Biochemist: The target is a cupin type-2 domain-containing protein from unclassified Candidatus Rokubacteria, possibly just one domain of it: MKGVDIKVMSTIELAPDMPGHQLRIRTITFEPGGKVGVHSHKDRPAFAYIREGMLTELRDGGYVKQYKPGDVLTESRDVTHSAENRGKSKLVIVGVDVIKKP

The starting design is a 73-residue minibinder: EEEEEEEEEEEEEEELSLEELRELLKALYNMKKKIKKLLKKGGGDSPSFRRFFKAFKKAIKQFEAKLEEREAQ

The two are predicted to dock like this:
Amino acid sequence: MKGVDIKVMSTIELAPDMPGHQLRIRTITFEPGGKVGVHSHKDRPAFAYIREGMLTELRDGGYVKQYKPGDVLTESRDVTHSAENRGKSKLVIVGVDVIKKP
Amino acid sequence: EEEEEEEEEEEEEEELSLEELRELLKALYNMKKKIKKLLKKGGGDSPSFRRFFKAFKKAIKQFEAKLEEREAQ
């Protein structure tokens, strides 16, 4: 990841319903030009809320989509994508995902 | 996995300003509403949906308590 800052705000145990898993809430800040490379959500379903700025999402096949403040991305298990801030100001996202405990 | 592991440390002890806490909570409330709508359309009565939402609401309560503590200062 380049030009991206991640701050973990909370983690919550999901046992016994989902043993070994946690709910994680993060604030993710992209500087102008910040980028997260191609990644899969196969084992990490997530939702992302655009709080400030604009996010550009990219997938295979020339897929490009932009998200604005108030939008929510659904990152299902079959999603493989990259994301970047093509704007001139900060992009601030609140992310909620389910992760496997280390 | 592209997502880096969070095994090093969890340092969320840095203080957010009261304004930052309020804005975070506003975002979480908005997410709660939108996620609930999306999941209801997609079959939101499942036990998995309820477990996820319960955990998410619990996280919101944690931040509400932190805000209340800060406002008492």
């Amino acid at each position: 990841m380049k030009g991206v800052d991640i701050k973990v705000m909370s983690t919550i145990e999901l046992a016994p319903d989902m043993p070994g898993h946690q709910l994680r809430i993060r604030t993710i800040t992209f500087e102008p030009g910040g980028k997260v490379g191609v990644h899969s959500h196969k084992d990490r379903p997530a939702f992302a809320y655009i709080r400030e700025g604009m996010l550009t999402e990219l997938r295979d096949g020339g897929y490009v989509k932009q998200y604005k403040p108030g939008d929510v991305l659904t990152e299902s298990r079959d999603v493989t994508h990259s994301a970047e801030n093509r704007g001139k100001s900060k992009l601030v996202i609140v992310g909620v995902d389910v992760i496997k405990k280390p | 996995e592209e997502e880096e592991e969070e095994e090093e440390e969890e340092e969320e002890e840095e203080e957010l300003s009261l304004e930052e806490l309020r804005e975070l909570l506003k975002a979480l409330y908005n997410m709660k509403k939108k996620i609930k709508k999306l999941l209801k359309k997609g079959g939101g009565d499942s036990p998995s949906f309820r477990r996820f939402f319960k955990a998410f609401k619990k996280a919101i309560k944690q931040f509400e308590a932190k805000l209340e503590e800060r406002e008492a200062q």

Where do they meet?

Structural biologist: Mostly on the target's strands. The binder's second and third helices cover a hydrophobic surface that includes the target's Met9, Leu23, Ile25, Phe47, Tyr49, Val94 and Val96, while a short binder strand lies beside the target's Met9 and Ser10. All structures and binding effects here are computed, not measured. Each variant is compared with the reference, the best design so far.

Biochemist: The binder's Asn30, in the second helix, packs and hydrogen-bonds with the target's Tyr49. Is changing asparagine 30 to aspartate bad news for binding?

Structural biologist: No, it's predicted to be very good news, and this becomes the reference. Asp30 keeps both interactions, the pose shifts, and the binder's Ala27 reaches the target's Arg51. A carboxylate may accept the tyrosine's hydrogen bond better than an amide does.

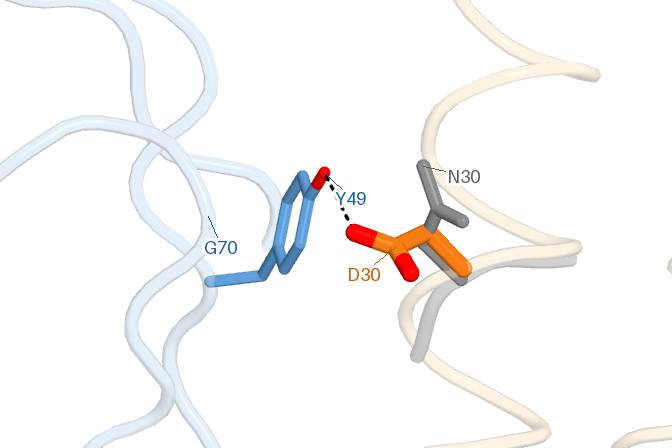
Asparagine 30 to aspartate near Tyr49 and Gly70, with the old side chain gray, the new one orange and target residues blue. In every panel, a dashed line is a polar contact in that particular model; a bond that most other predictions lack is treated as absent in the text.

Biochemist: In the third helix, Ala55 touches the target's Leu23, and Phe63 its Met9 and Ser10. With alanine 55 to histidine and phenylalanine 63 to tyrosine, is binding tightened or loosened?

Structural biologist: Seemingly neither, in the model, so the reference stands. His55 meets the target's Leu14 and hydrogen-bonds to Asp17, while Tyr63 hydrogen-bonds to Ser10 and the Met9 backbone. Opposing effects could be cancelling.

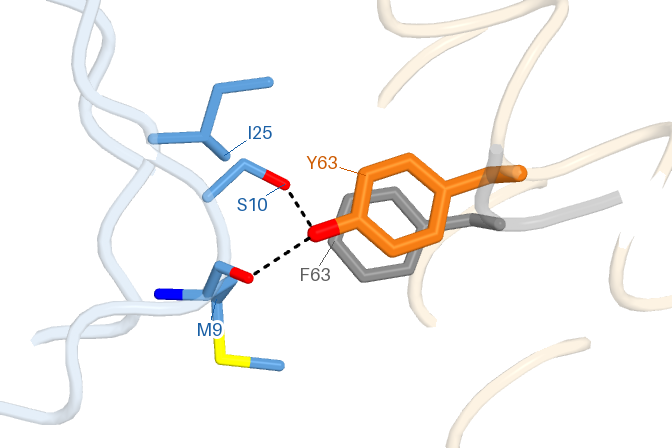
Phenylalanine 63 to tyrosine near the target's Met9, Ser10 and Ile25.

Biochemist: Glu12, on the binder's strand, now only brushes the target's Lys7 and Val8. Could glutamate 12 to arginine cost some grip?

Structural biologist: No, the predicted grip stays as before, and so does the reference. Arg12 merely grazes Val8, so its charge probably matters little.

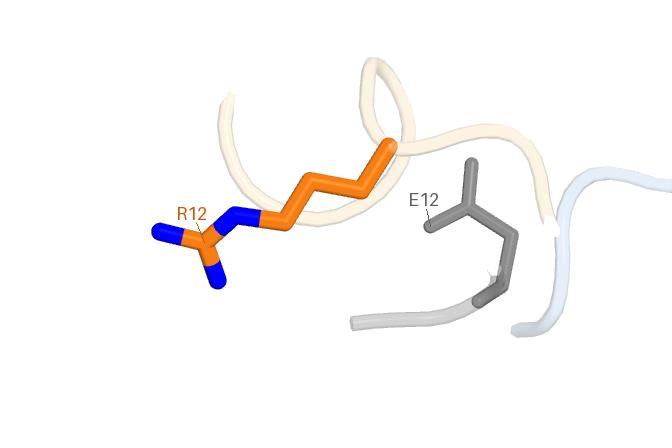
Glutamate 12 to arginine, with no target residue close enough to draw.

Biochemist: The binder's Glu23 grazes the target's Arg51, and Ala59 rests on its Ile12. Are glutamate 23 to arginine, alanine 59 to threonine and phenylalanine 63 to tyrosine bad news together?

Structural biologist: Yes, very bad news by prediction, and they are dropped. The complex cannot be modelled reliably, so I can't read its contacts or blame one edit.

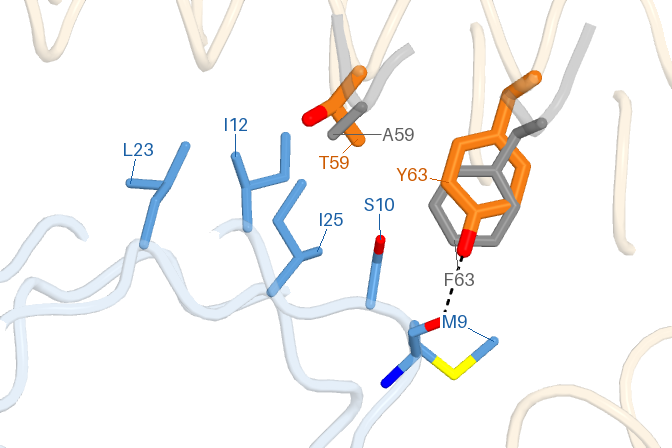
Phenylalanine 63 to tyrosine and alanine 59 to threonine near the target's Met9, Ile12 and Ile25.

Biochemist: Leu38, in the second helix, lies against the target's Val72. Does leucine 38 to tyrosine tighten or loosen binding?

Structural biologist: Neither, it is predicted, so leucine stays. The pose shifts and the ring settles on the target's Phe47 and Thr74, apparently an even trade.

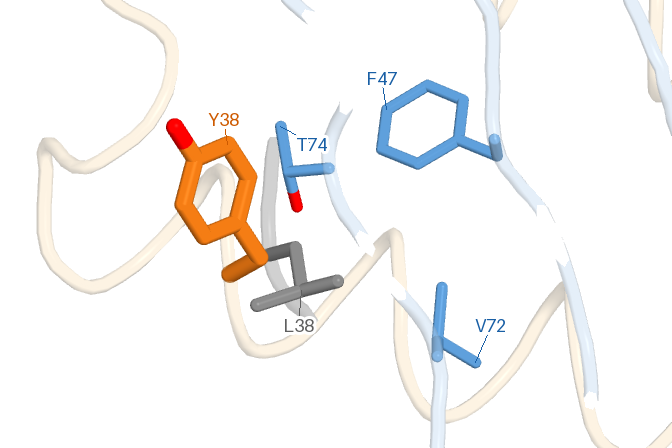
Leucine 38 to tyrosine near the target's Phe47, Val72 and Thr74.

Biochemist: The binder's Glu4 has no lasting partner, Glu9 touches the target's Val8, and Ala55 its Leu23. Could glutamate 4 to isoleucine, glutamate 9 to aspartate and alanine 55 to glutamate cost grip?

Structural biologist: Yes, the computed grip loosens, so none is kept. Ile4 and Asp9 find no regular partner, and Glu55 meets the target's Leu14. Its negative charge may sit poorly near the target's Asp17, though these edits aren't separated here.

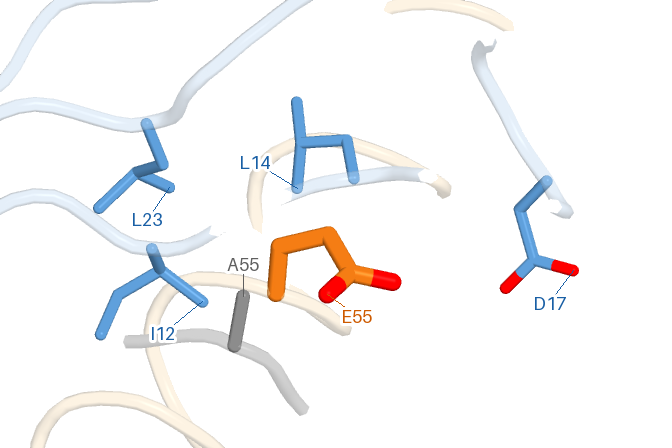
Alanine 55 to glutamate near the target's Leu14, Asp17 and Leu23.

Biochemist: Ala27 touches the target's Tyr49 and Arg51, and Ala59 its Ile12. Is it bad news to change alanine 27 to serine and alanine 59 to threonine?

Structural biologist: No, it's predicted good news, and both enter the reference. Ser27 stays on Tyr49 and hydrogen-bonds to Arg51, while Thr59 packs against the target's Ile25. Either could outweigh the binder's Met31 losing touch with the target's Phe47.

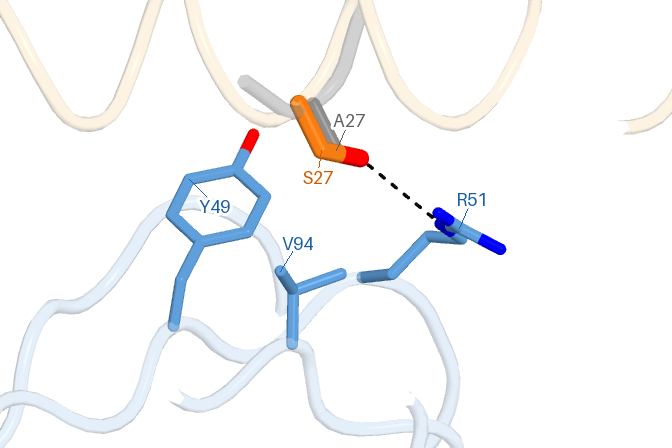
Alanine 27 to serine near the target's Tyr49, Arg51 and Val94.

Biochemist: The binder's Glu4 is free, and Lys54 just reaches the target's Asp17. With glutamate 4 to aspartate and lysine 54 to tyrosine, is binding tighter or looser?

Structural biologist: Neither, as modelled, and the reference holds. Neither new residue engages the target, and there was probably little to lose.

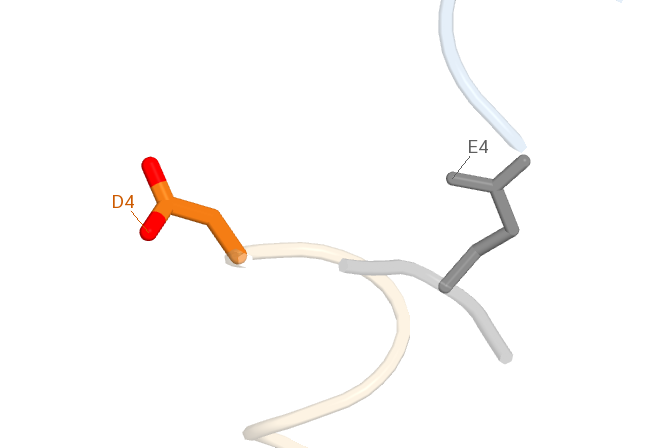
Glutamate 4 to aspartate, with no target residue in range.

Biochemist: In the second helix, Lys34 hydrogen-bonds to the target's Gly70 backbone and touches Val72, while Leu38 skims its Phe47, Val72 and Thr74. Could lysine 34 to valine and leucine 38 to valine, plus glutamate 4 to glutamine, cost grip?

Structural biologist: Yes, the predicted grip loosens sharply, and all are discarded. Val34 keeps Val72 but loses the hydrogen bond. Val38 and Gln4 only brush the target, and the binder's Lys58 leaves the target's Ile12. I suspect the lost bond, and valine also suits helices poorly.

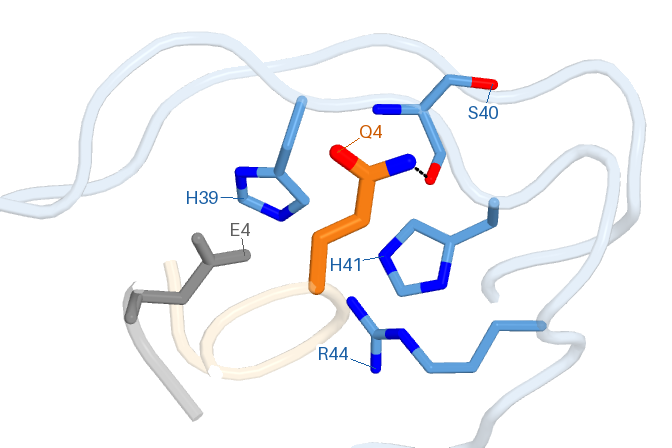
Glutamate 4 to glutamine near the target's His39 and Arg44.

Biochemist: Met31 lies on the target's Tyr49, Val94 and Val96, while the binder's Glu4, Glu11 and Gly44 have no stable contacts. Are methionine 31 to leucine, glutamate 4 to asparagine, glutamate 11 to histidine and glycine 44 to leucine bad news?

Structural biologist: No, good news in the prediction, giving a new reference. Leu31 packs against Tyr49 and Val72, and the other three stay unengaged. Leucine may fit more snugly, but the credit can't be divided.

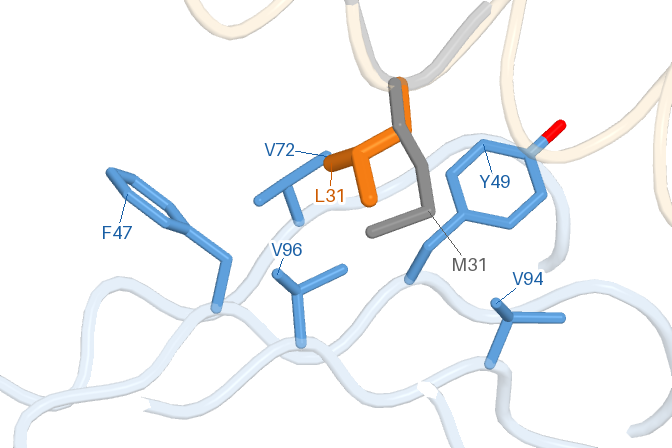
Methionine 31 to leucine near the target's Tyr49, Val72, Val94 and Val96.

Biochemist: Ala55 now lightly touches the target's Ile12, Leu14 and Leu23. Does alanine 55 to glutamate alone tighten or loosen binding?

Structural biologist: It loosens it, by the look of the model, so alanine stays. Glu55 reaches Leu14, but a carboxylate among hydrophobic residues and near the target's Asp17 is probably costly.

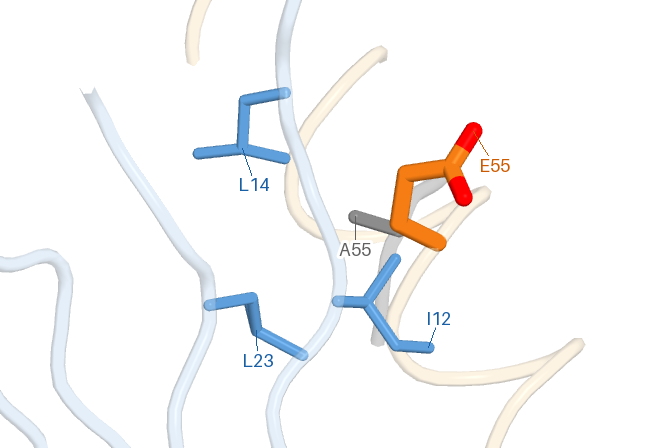
Alanine 55 to glutamate near the target's Ile12, Leu14 and Leu23.

Biochemist: Phe63 still rests on the target's Met9 and Ser10. Could phenylalanine 63 to tyrosine by itself cost grip?

Structural biologist: Yes, the predicted grip loosens, and phenylalanine stays. Tyr63 hydrogen-bonds to both residues, but no longer packs on Met9, and the pose shifts. The bonds may not repay the lost hydrophobic contact.

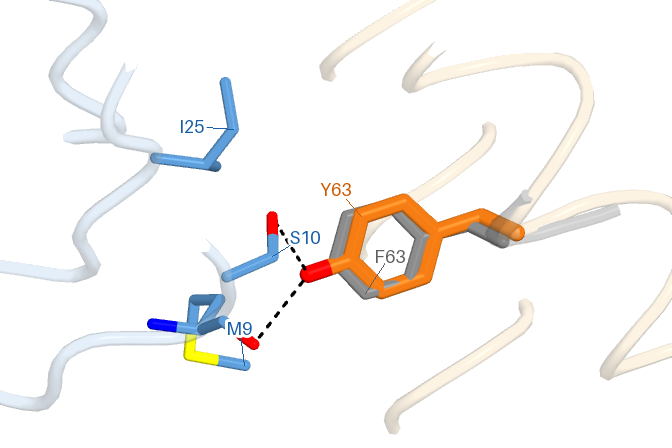
Phenylalanine 63 to tyrosine beside the target's Met9 and Ser10.

Biochemist: The binder's Glu12 now touches the target's Ser10, Leu44 is free in a loop, and Ala55 is as before. Are glutamate 12 to glutamine, leucine 44 to tyrosine and alanine 55 to histidine bad news?

Structural biologist: No, the prediction is good news, and this is the new reference. Gln12 only grazes the target's Val8, Tyr44 gains Thr74, and His55 packs against Leu14 and hydrogen-bonds to Asp17. Histidine plausibly suits that mixed patch, though it is never tested alone.

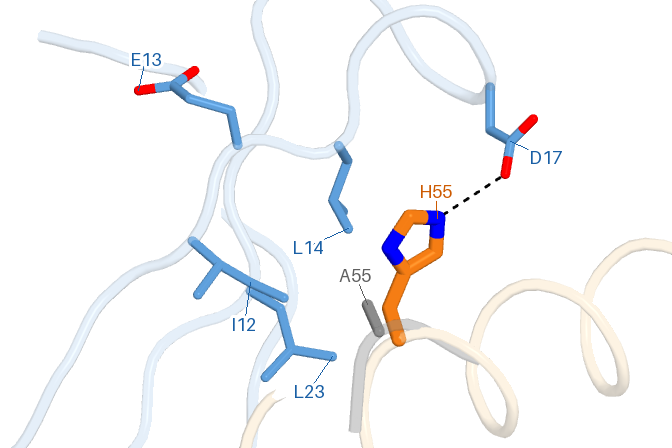
Alanine 55 to histidine near the target's Leu14, Asp17 and Leu23.

Biochemist: In the loop before the binder's strand, Glu10 is free and His11 touches the target's Thr11. With glutamate 10 to asparagine and histidine 11 to lysine, is binding tightened or loosened?

Structural biologist: Seemingly neither, by computation, so the reference stands. Both new residues lack partners, and the binder's Glu14 stops packing against the target's Lys7. The lost contacts look dispensable.

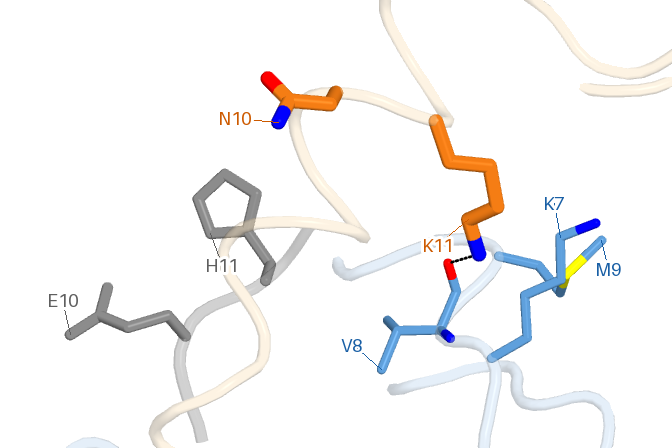
Histidine 11 to lysine and glutamate 10 to asparagine near the target's Lys7, Val8 and Met9.

Biochemist: In this reference too, Phe63 lies on the target's Met9 and Ser10. Could phenylalanine 63 to tyrosine cost grip here?

Structural biologist: Yes, the modelled grip loosens again, and the edit is dropped. The same hydrogen bonds replace the packing, and added contacts with the target's Val96 and Met18 elsewhere don't compensate. This spot appears to prefer a nonpolar ring.

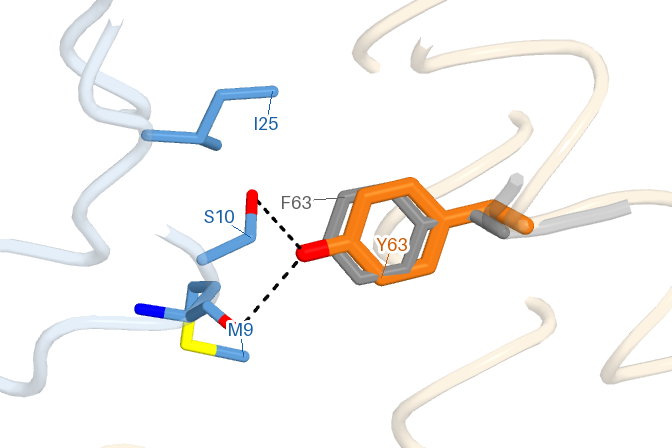
Phenylalanine 63 to tyrosine by the target's Met9, Ser10 and Ile25.

Biochemist: Glu2, near the binder's N-terminus, has no regular partner. Is glutamate 2 to aspartate bad news?

Structural biologist: No, it's predicted to be neither good nor bad, and isn't kept. Asp2 is equally detached and carries the same charge.

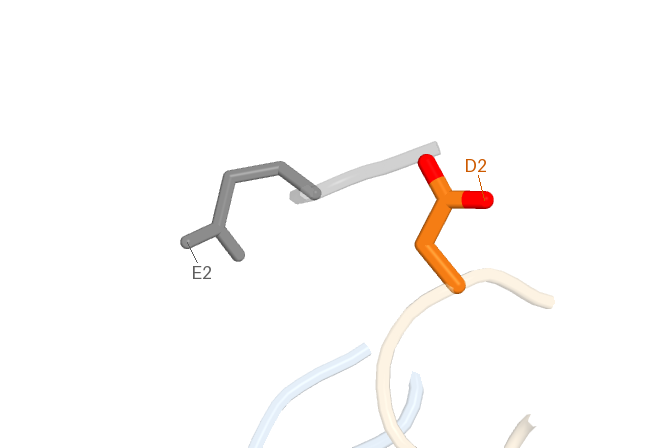
Glutamate 2 to aspartate, with no target residue nearby.

Biochemist: The binder's Glu23 grazes the target's Arg51, and Ser46 is free in a loop. Do glutamate 23 to arginine and serine 46 to aspartate tighten or loosen binding?

Structural biologist: They loosen it, the prediction says, so both go. Asp46 forms a salt bridge with the target's Arg77, but Arg23 puts positive charge beside Arg51, which loses its hydrogen bond to the binder's Ser27. Repulsion is the likely cause, and may also have hurt the earlier Arg23 variant.

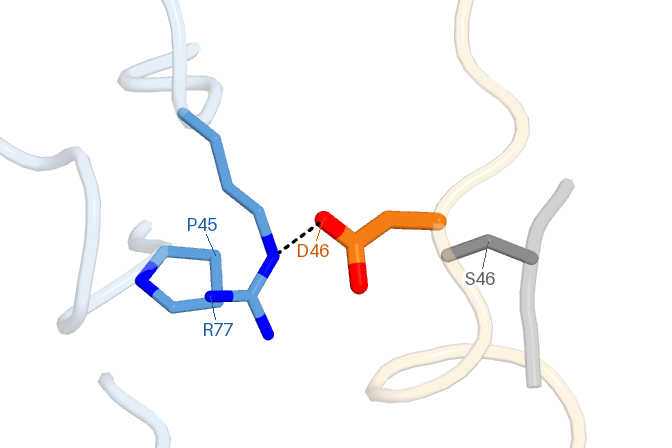
Serine 46 to aspartate near the target's Pro45 and Arg77.

Biochemist: The binder's Glu1 is free, while Glu13 hydrogen-bonds to the target's Thr11, Lys34 to its Gly70 and His55 to its Asp17. Could glutamate 1 to leucine, glutamate 13 to tyrosine, lysine 34 to valine and histidine 55 to leucine cost grip?

Structural biologist: Yes, a great deal by prediction, so none survives. The pose shifts and those hydrogen bonds vanish, as does the salt bridge from the binder's Lys54 to Asp17. Leu1 reaches the target's His39, His41, Glu75 and Ile93, apparently too little to offset the lost polar anchors.

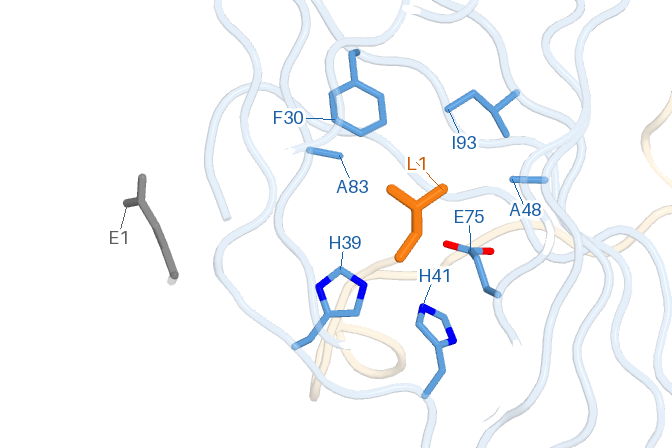
Glutamate 1 to leucine near the target's His39, His41, Glu75 and Ile93.

Biochemist: The binder's Glu9 now has no lasting contact. Is glutamate 9 to threonine bad news?

Structural biologist: No, neither good nor bad in the model, and the reference holds. Thr9 is also unengaged, which probably explains it.

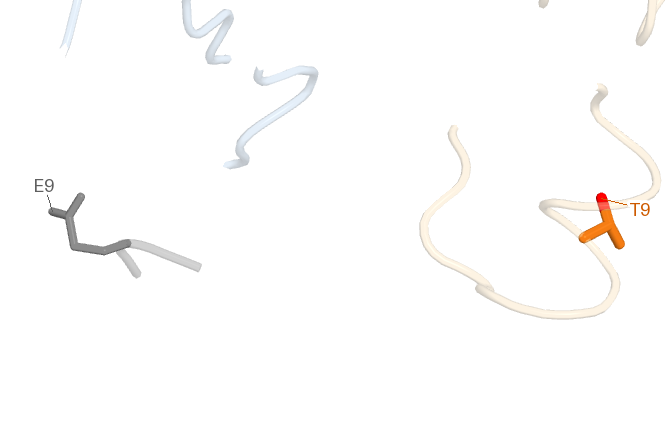
Glutamate 9 to threonine, with no target residue close by.

Biochemist: Which design comes out best?

Structural biologist: The one carrying Asn4, His11, Gln12, Ser27, Asp30, Leu31, Tyr44, His55 and Thr59. It is predicted to bind far better than the start, with a confidently modelled interface: EEENEEEEEEHQEEELSLEELRELLKSLYDLKKKIKKLLKKGGYDSPSFRRFFKHFKKTIKQFEAKLEEREAQ

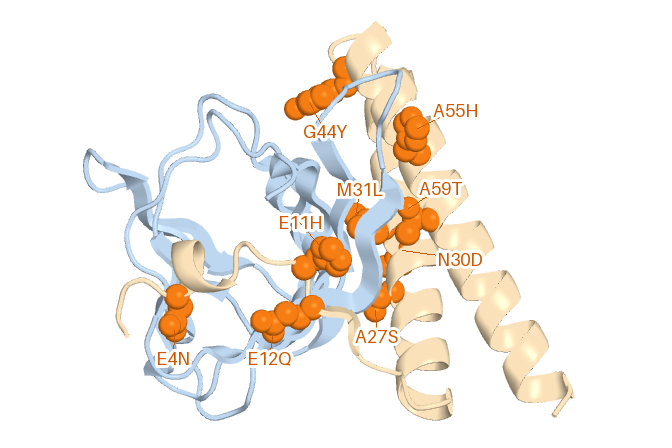
The final complex, with the target pale blue, the binder pale orange and changed side chains as orange spheres.

Biochemist: So what does this target want from a binder?

Structural biologist: The predictions favor a hydrophobic core, with the binder's Leu24, Leu28, Leu31, Ile35, Phe52 and Phe56 covering the target's strands and Phe63 on its Met9 and Ser10. Around that, they favor matched polar groups, most clearly the binder's Asp30 against the target's Tyr49. With less certainty, since these edits came in groups, they favor Ser27 facing the target's Arg51, Lys34 its Gly70 backbone, Glu13 its Thr11 and His55 its Asp17, with Tyr44 on its Thr74 and Thr59 on its Ile25.

Swaps along the binder's first dozen residues seem to matter little. The predictions argue against tyrosine at binder position 63 and glutamate at 55, and probably against arginine at 23 and valine at 34. An extra hydrogen bond is no assured gain when it displaces hydrophobic packing.